Designing a nanobody against a BrnT family toxin

This site on a BrnT family toxin from Sphaerochaeta mixes aromatic rings, acidic and basic side chains, and exposed backbone. A binder has to cover the greasy surfaces while finding partners for the polar groups it takes out of water.

Target sequence: MYTWDPEKSKKNKKKHGFSFEDIADVFDDPNLLDWADWEHSTLEETRYQCIGRHGIYLVIMIAYTDRNGVIRIISAREASPREKKAYYEYEEKRR

Starting nanobody: QVQLQESGGGLVQAGGSLRLSCAASGNTFSRFTMGWYRQAPGKEREFVAAINRGGIAAYADSVKGRFTISRDNAKNTVYLQMNSLKPEDTAVYYCASGLRAYWGQGTQVTVSS

In silico complex, binder last:
Amino acid sequence: MYTWDPEKSKKNKKKHGFSFEDIADVFDDPNLLDWADWEHSTLEETRYQCIGRHGIYLVIMIAYTDRNGVIRIISAREASPREKKAYYEYEEKRR
Amino acid sequence: QVQLQESGGGLVQAGGSLRLSCAASGNTFSRFTMGWYRQAPGKEREFVAAINRGGIAAYADSVKGRFTISRDNAKNTVYLQMNSLKPEDTAVYYCASGLRAYWGQGTQVTVSS
Repeated sequence: MYTWDPEKSKKNKKKHGFSFEDIADVFDDPNLLDWADWEHSTLEETRYQCIGRHGIYLVIMIAYTDRNGVIRIISAREASPREKKAYYEYEEKRR
Repeated sequence: QVQLQESGGGLVQAGGSLRLSCAASGNTFSRFTMGWYRQAPGKEREFVAAINRGGIAAYADSVKGRFTISRDNAKNTVYLQMNSLKPEDTAVYYCASGLRAYWGQGTQVTVSS
């Protein structure tokens, strides 16, 4: 289950070309790579980052939180060149 | 916040086996992509293996078929089973969370002929 601030989703679409609704399917990517985001976590709330595919051509980085299995999307952008390289290397080398 | 501690390194003869462990402290470890990297003296750190939260593993070509990464979510631990070890596998092995976001202190693996 996913939630988000509708106004942040609208801002994301204006800034990056996709809303949170458009890219929520990234979480269904079986090759999803995710980790804790230390720089943005607090004692009360751990933030996470993931990268995964949206469609054939996009690799998206999503910042999110997870509380009791409910994923709250905070922001999303196209993955950086370094993040894309790591994702494609992982995808190529999986067994 | 996750802190990583590697263990299980040591000296082993070629053809032997070792099992490395990486214990994470903190919240749910099972939600993270975890990986192993290694660095030999004078060389750049190189990818060895990674496992995502769904259990899908990826391996460097040089270790495919010899090394197995696995995870035990109940113990917040990821493992690297290293079989058929070669002198070329000699390195400090590092556990990592994410795409190079944080490294443990490393554990030395030395493979003698």

Structures and effects here are computed rather than measured, each effect reflecting how a model rates the predicted interface. Numbering is sequential along each chain, with no antibody scheme. Every variant makes swaps in the reference, the best nanobody so far.

1. What do R31→L and T33→N do? Binder R31 forms a salt bridge with target D66, while T33 lies against target L33 and hydrogen-bonds to D34. Prediction: The effect is negative, and the binder cannot be placed reliably. Losing the salt bridge may contribute, but either swap could be responsible.

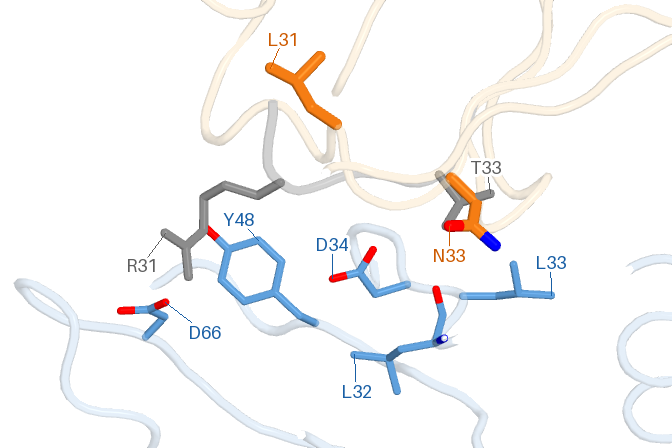
R31→L and T33→N overlaid on the earlier pose near target L33, D34 and D66, with old side chains gray, new ones orange and target residues blue. In every panel, a dashed line is a polar contact in that particular model; the text goes by what most predictions agree on, which may be fewer bonds.

2. What about R53→Y, Y59→W and G98→L? Binder R53 pairs with acidic target D34, Y59 bonds backbone to backbone with target K93, and G98 grazes target W35. Prediction: Negative, with no dependable pose. A lost charge pair and added bulk are both possible causes.

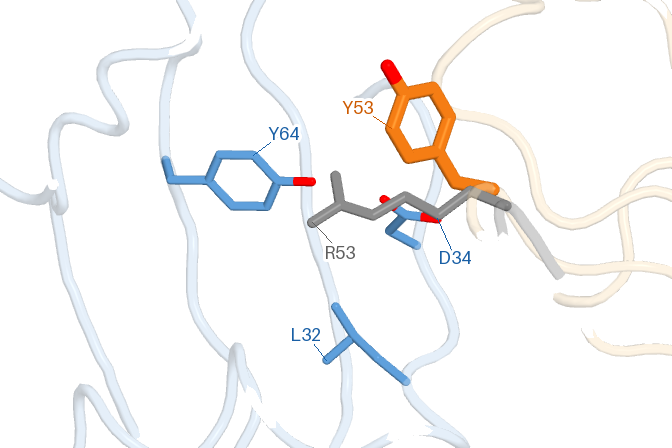
R53→Y beside target L32, D34 and Y64.

3. Does N27→S matter? Binder N27 only brushes target T46. Prediction: The effect is about neutral, and the reference stays. Serine brushes target W38 instead, and binder L99 loses contact with target E83. Position 27 appears peripheral.

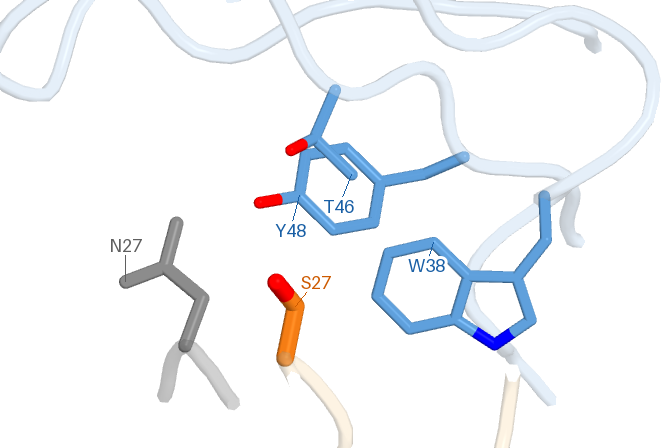
N27→S near target W38, T46 and Y48.

4. How do A50→Y and N52→M fare? Both old residues rest on target Y90, and N52 hydrogen-bonds to it and to the backbone of target P30 and L32. Prediction: Together they have a negative effect, leaving the pose uncertain. Methionine cannot reproduce the amide's bonds, and tyrosine may crowd the space alanine fitted.

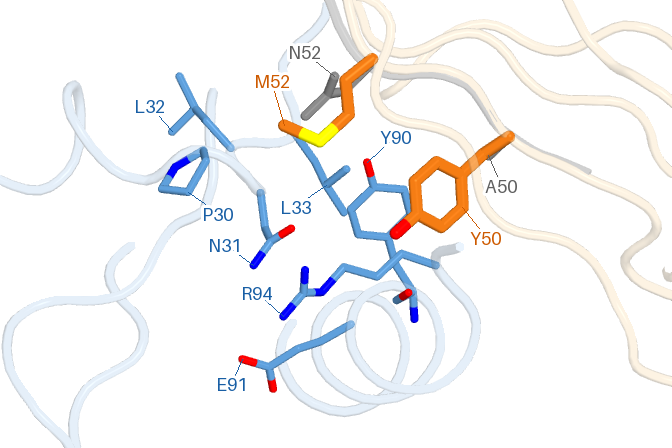
A50→Y and N52→M overlaid on the earlier pose near target P30, L32 and Y90.

5. What follows from A58→R, L99→I and R100→S? Binder A58 contacts target Y90, K93 and R94; L99 contacts target W35, I51, E83 and A86; and R100 sits near the like charge of target R82. Prediction: A negative effect, without a trustworthy pose. Poorer fit at 58 or 99 may outweigh any relief of repulsion.

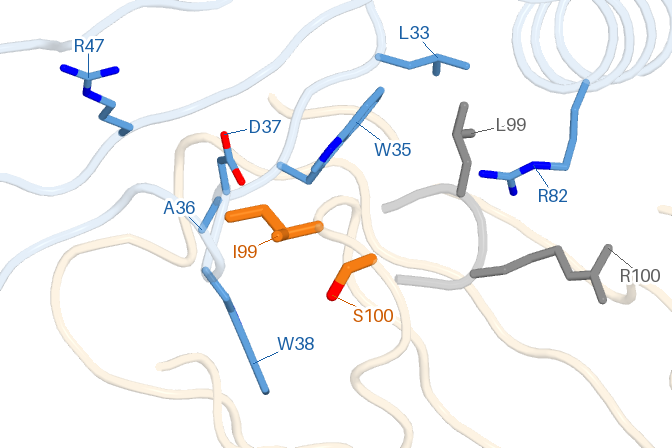
L99→I and R100→S overlaid on the earlier pose near target W35, W38 and R82.

6. What happens with N52→I and Y102→F? Binder N52 bonds to target P30, L32 and Y90, and Y102 leans on target W38. Prediction: The effect is negative and the placement unresolved. This variant and variant 4 both remove N52, suggesting that its amide matters, though neither isolates it.

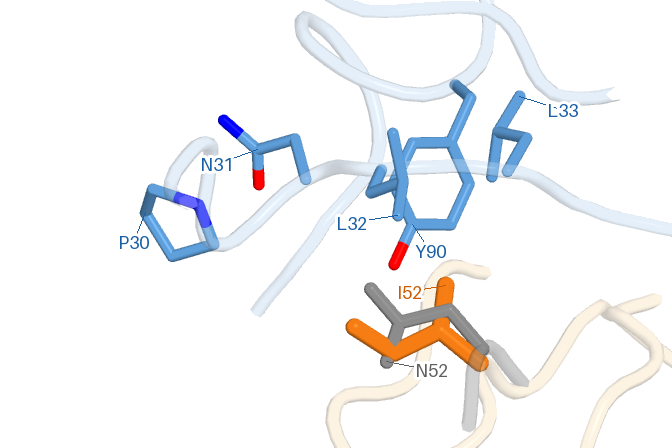
N52→I overlaid on the earlier pose near target P30, L32 and Y90.

7. What do F32→M and S97→E change? Binder F32 covers target W35, A36 and Y48, while S97 scarcely reaches target W35. Prediction: The effect is positive, and both swaps enter the reference. E97 hydrogen-bonds to target W38 and the backbone of A36, while M32 only skims target D34 and A36. The glutamate's bonds plausibly outweigh lost packing and a lost bond from binder T33 to target D34, but the swaps cannot be separated.

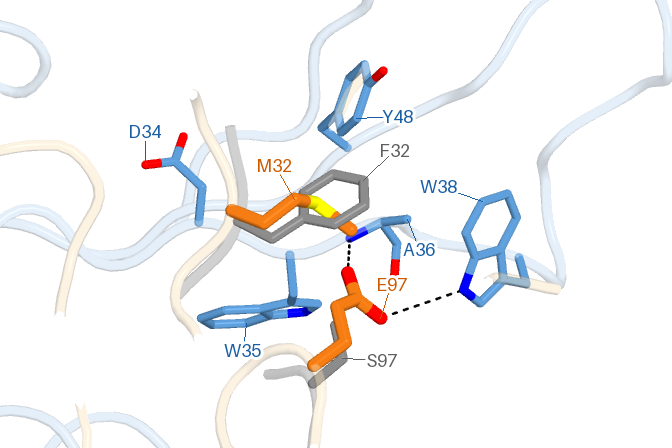
F32→M and S97→E beside target W35, A36, W38 and Y48.

8. How does A57→D fare? In the reference, A57 lightly touches target K93 and R94. Prediction: Positive, so D57 is carried forward. It lies against target R95, making a backbone hydrogen bond and a salt bridge. This lone swap earns the credit, probably because an acid complements the target's basic tail.

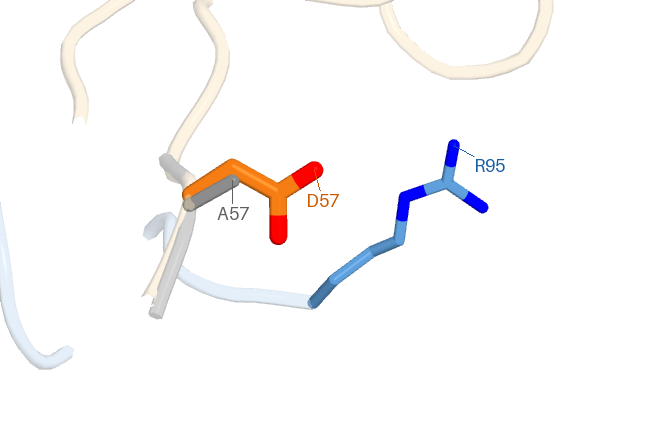
A57→D beside target R95.

9. What about M32→R and Y102→W? Binder M32 now rests on target W35, A36 and W38, and Y102 on target W38. Prediction: The pair has a negative effect and is dropped. R32 gains a salt bridge to target D34 and a hydrogen bond to Y64, and W102 keeps the ring contact. However, binder R31 loses its bond to target Y64, and binder T28 leaves target Y48. The new arginine may compete with its neighbours.

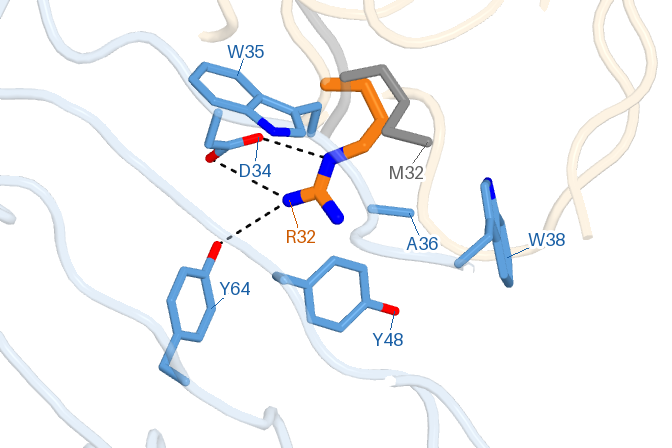
M32→R among target D34, W35, Y48 and Y64.

10. What if Y102→W comes with R100→D? Binder Y102 touches target W38; R100, initially near target R82, has no consistent partner now. Prediction: This combination is positive and becomes the reference. W102 lies on target W38, and D100 just reaches target R82. A more compatible charge, a broader ring or both may help, which also casts suspicion on R32 in variant 9.

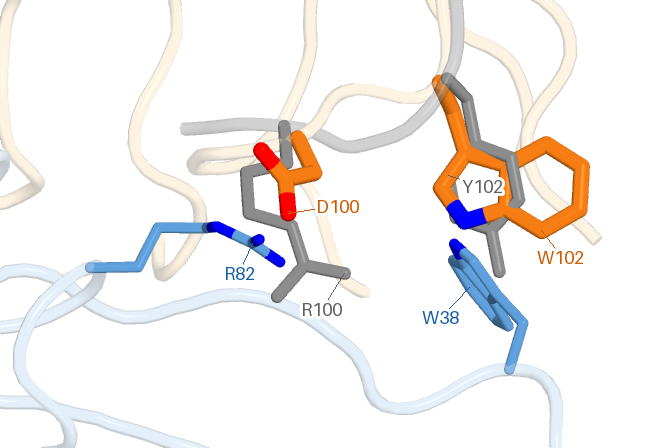
R100→D and Y102→W near target W38 and R82.

11. What comes of T28→I, T33→V and G54→N? Binder T28 contacts target T46 and Y48, T33 hydrogen-bonds to the backbone of target D34, and G54 has no regular contact. Prediction: The effect is positive, and all three are kept. I28 extends to target W38, V33 meets target L33 while retaining the backbone pairing, and N54 bonds to the backbone of target P30. Binder R53 also gains a bond to target Y64, though some nearby packing is lost. Better nonpolar coverage and new hydrogen bonds may share the credit.

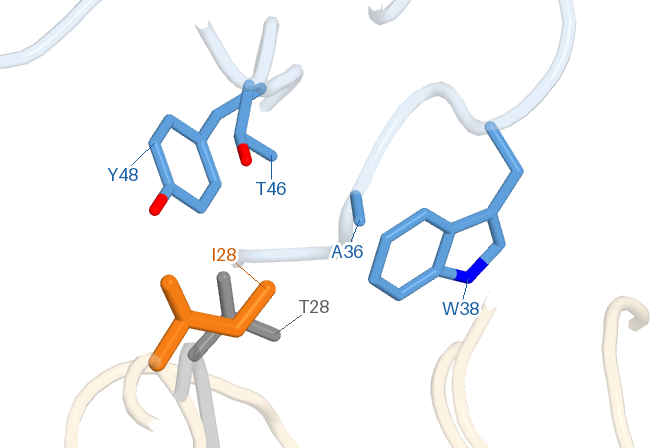
T28→I beside target W38, T46 and Y48.

12. How do R31→K and N54→M compare with the reference? Binder R31 lies along target Y48, hydrogen-bonds to Y64 and pairs with D66; N54 bonds to target P30. Prediction: Their effect is negative. K31 keeps the salt bridge but not the bond to target Y64, and M54 touches target P30 without bonding. Binder R53 also loses its bond to target Y64, and W102 its contact with target W38. Charge and packing alone seem insufficient here.

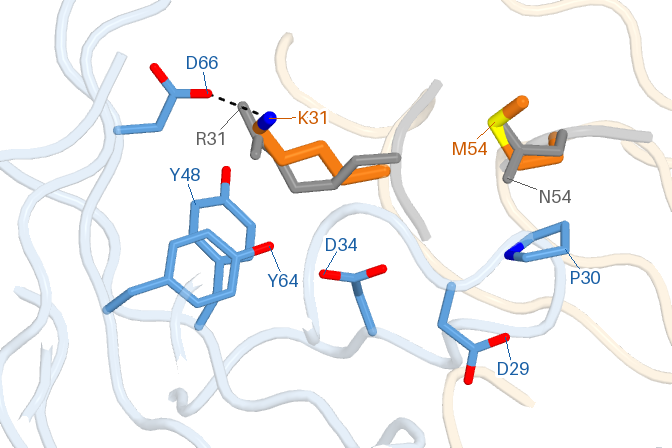
R31→K and N54→M near target P30, Y48, Y64 and D66.

13. What do R31→E and Y59→F do? Binder R31 engages target Y48, Y64 and D66, while Y59 bonds to the backbone of target K93 and rests on R95. Prediction: A strongly negative effect. F59 preserves the tyrosine's contacts, but E31 puts an acid beside target D66, and binder R53 loses its bond to target Y64. Repulsion replacing attraction is the likeliest cause.

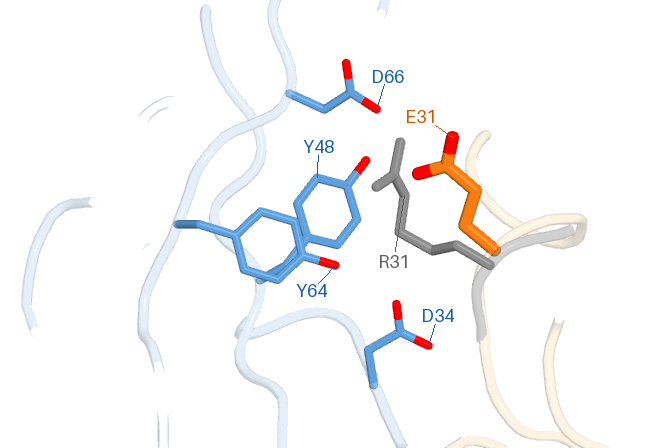
R31→E beside target Y48, Y64 and D66.

14. What happens with N54→F and I56→M? Binder N54 bonds to target P30, while I56 touches target P30 and R94 and bonds through its backbone to Y90. Prediction: The effect is large and negative, and no reliable pose emerges. Phenylalanine forfeits the amide's bond, and flexible methionine may fit less snugly than isoleucine.

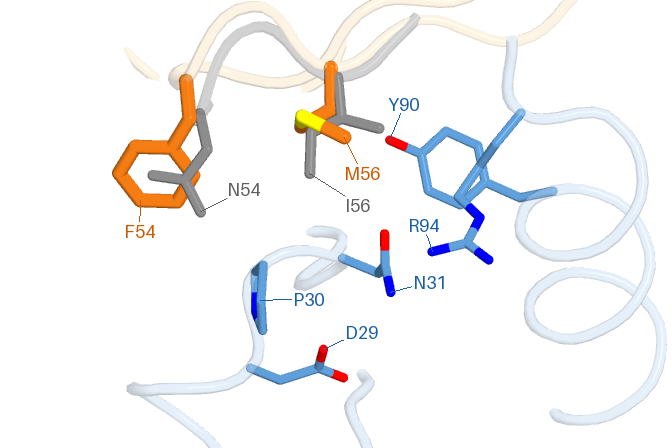
N54→F and I56→M overlaid on the earlier pose near target P30, Y90 and R94.

15. What about A58→N and W102→Y? Binder A58 nestles against target Y90 and K93, and W102 against target W38. Prediction: Strongly negative, and the binder shifts. N58 bonds to target N31, Y102 has no steady partner, and hydrogen bonds to target Y64 and Y90 disappear. Tyrosine at 102 reached target W38 in earlier designs, so the larger, polar residue at 58 may drive the shift.

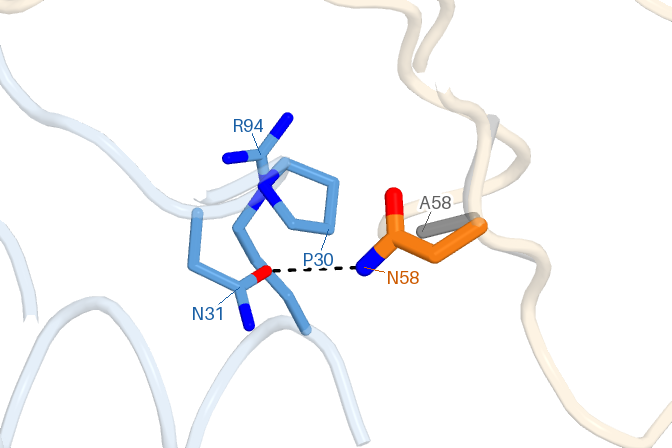
A58→N near target P30, N31 and R94, with the old binder overlaid on the new pose.

16. What follows from V33→N and E97→F? Binder V33 contacts target L33 and the backbone of D34; E97 lies on target W35 and bonds to the backbone of A36. Prediction: The effect is negative. N33 keeps valine's contacts, whereas F97 merely grazes target W38. Losing the glutamate's bond is a plausible cause, though asparagine may also suit the target's leucine less well.

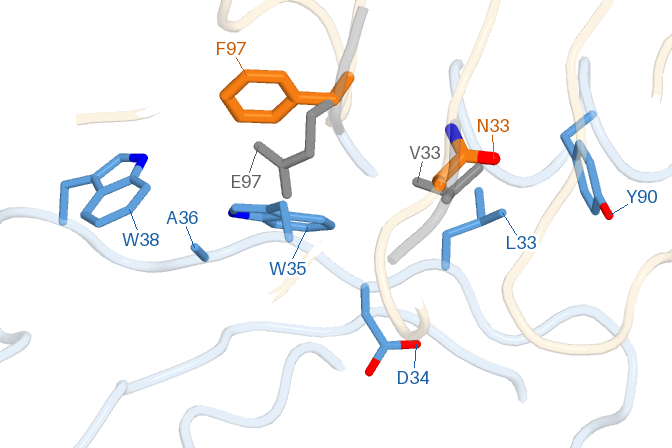
V33→N and E97→F near target L33, D34, A36 and W38.

17. How do D57→N and A58→E fare? Binder D57 lies against target R95 and bonds to its backbone; A58 contacts target Y90 and K93. Prediction: They have a strongly negative effect, with the pose left in doubt. Moving the acid along by one residue may weaken attraction to the tail while crowding target Y90.

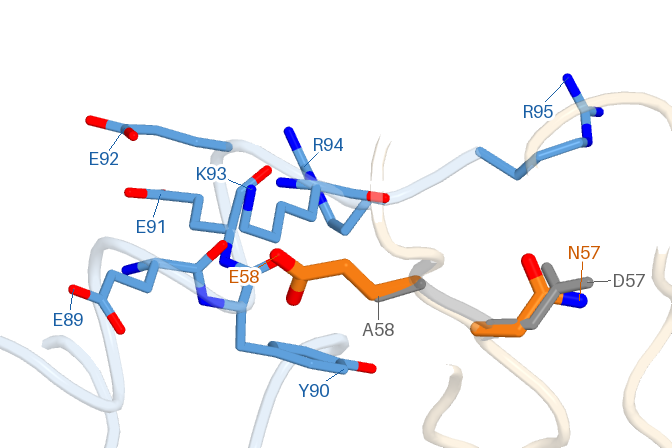
D57→N and A58→E overlaid on the earlier pose near target Y90, K93 and R95.

The best design is variant 11, whose confidently modelled interface rates far above the starting one. It carries T28→I, F32→M, T33→V, G54→N, A57→D, S97→E, R100→D and Y102→W.

Final sequence: QVQLQESGGGLVQAGGSLRLSCAASGNIFSRMVMGWYRQAPGKEREFVAAINRNGIDAYADSVKGRFTISRDNAKNTVYLQMNSLKPEDTAVYYCAEGLDAWWGQGTQVTVSS

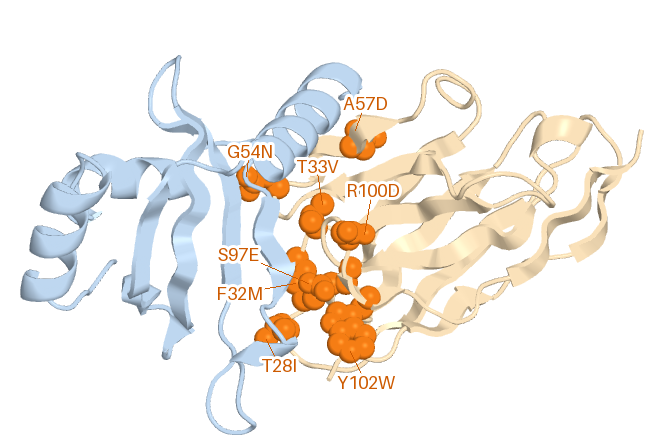
The final complex, with the target pale blue, the binder pale orange and side chains that differ from the start as orange spheres.

Along the target's strands, the predictions favor arginines at binder 31 and 53, which pair with target D66 and D34 and bond to Y64. Nonpolar side chains at binder 28, 33, 99 and 102 cover target L33, W35, W38 and Y48, while glutamate at binder 97 reaches the backbone of target A36.

Around target P30, Y90 and the basic tail, they favor amides at binder 52 and 54, isoleucine at 56, aspartate at 57 and a small residue at 58, with backbone pairing through 57 and 59. Only the gain from D57 is isolated; the other preferences are inferred from combined swaps.

On the binder, the predictions argue against an acid at 31, another arginine at 32, larger side chains at 58, and greasy replacements for the hydrogen-bonding residues at 52, 54 and 97.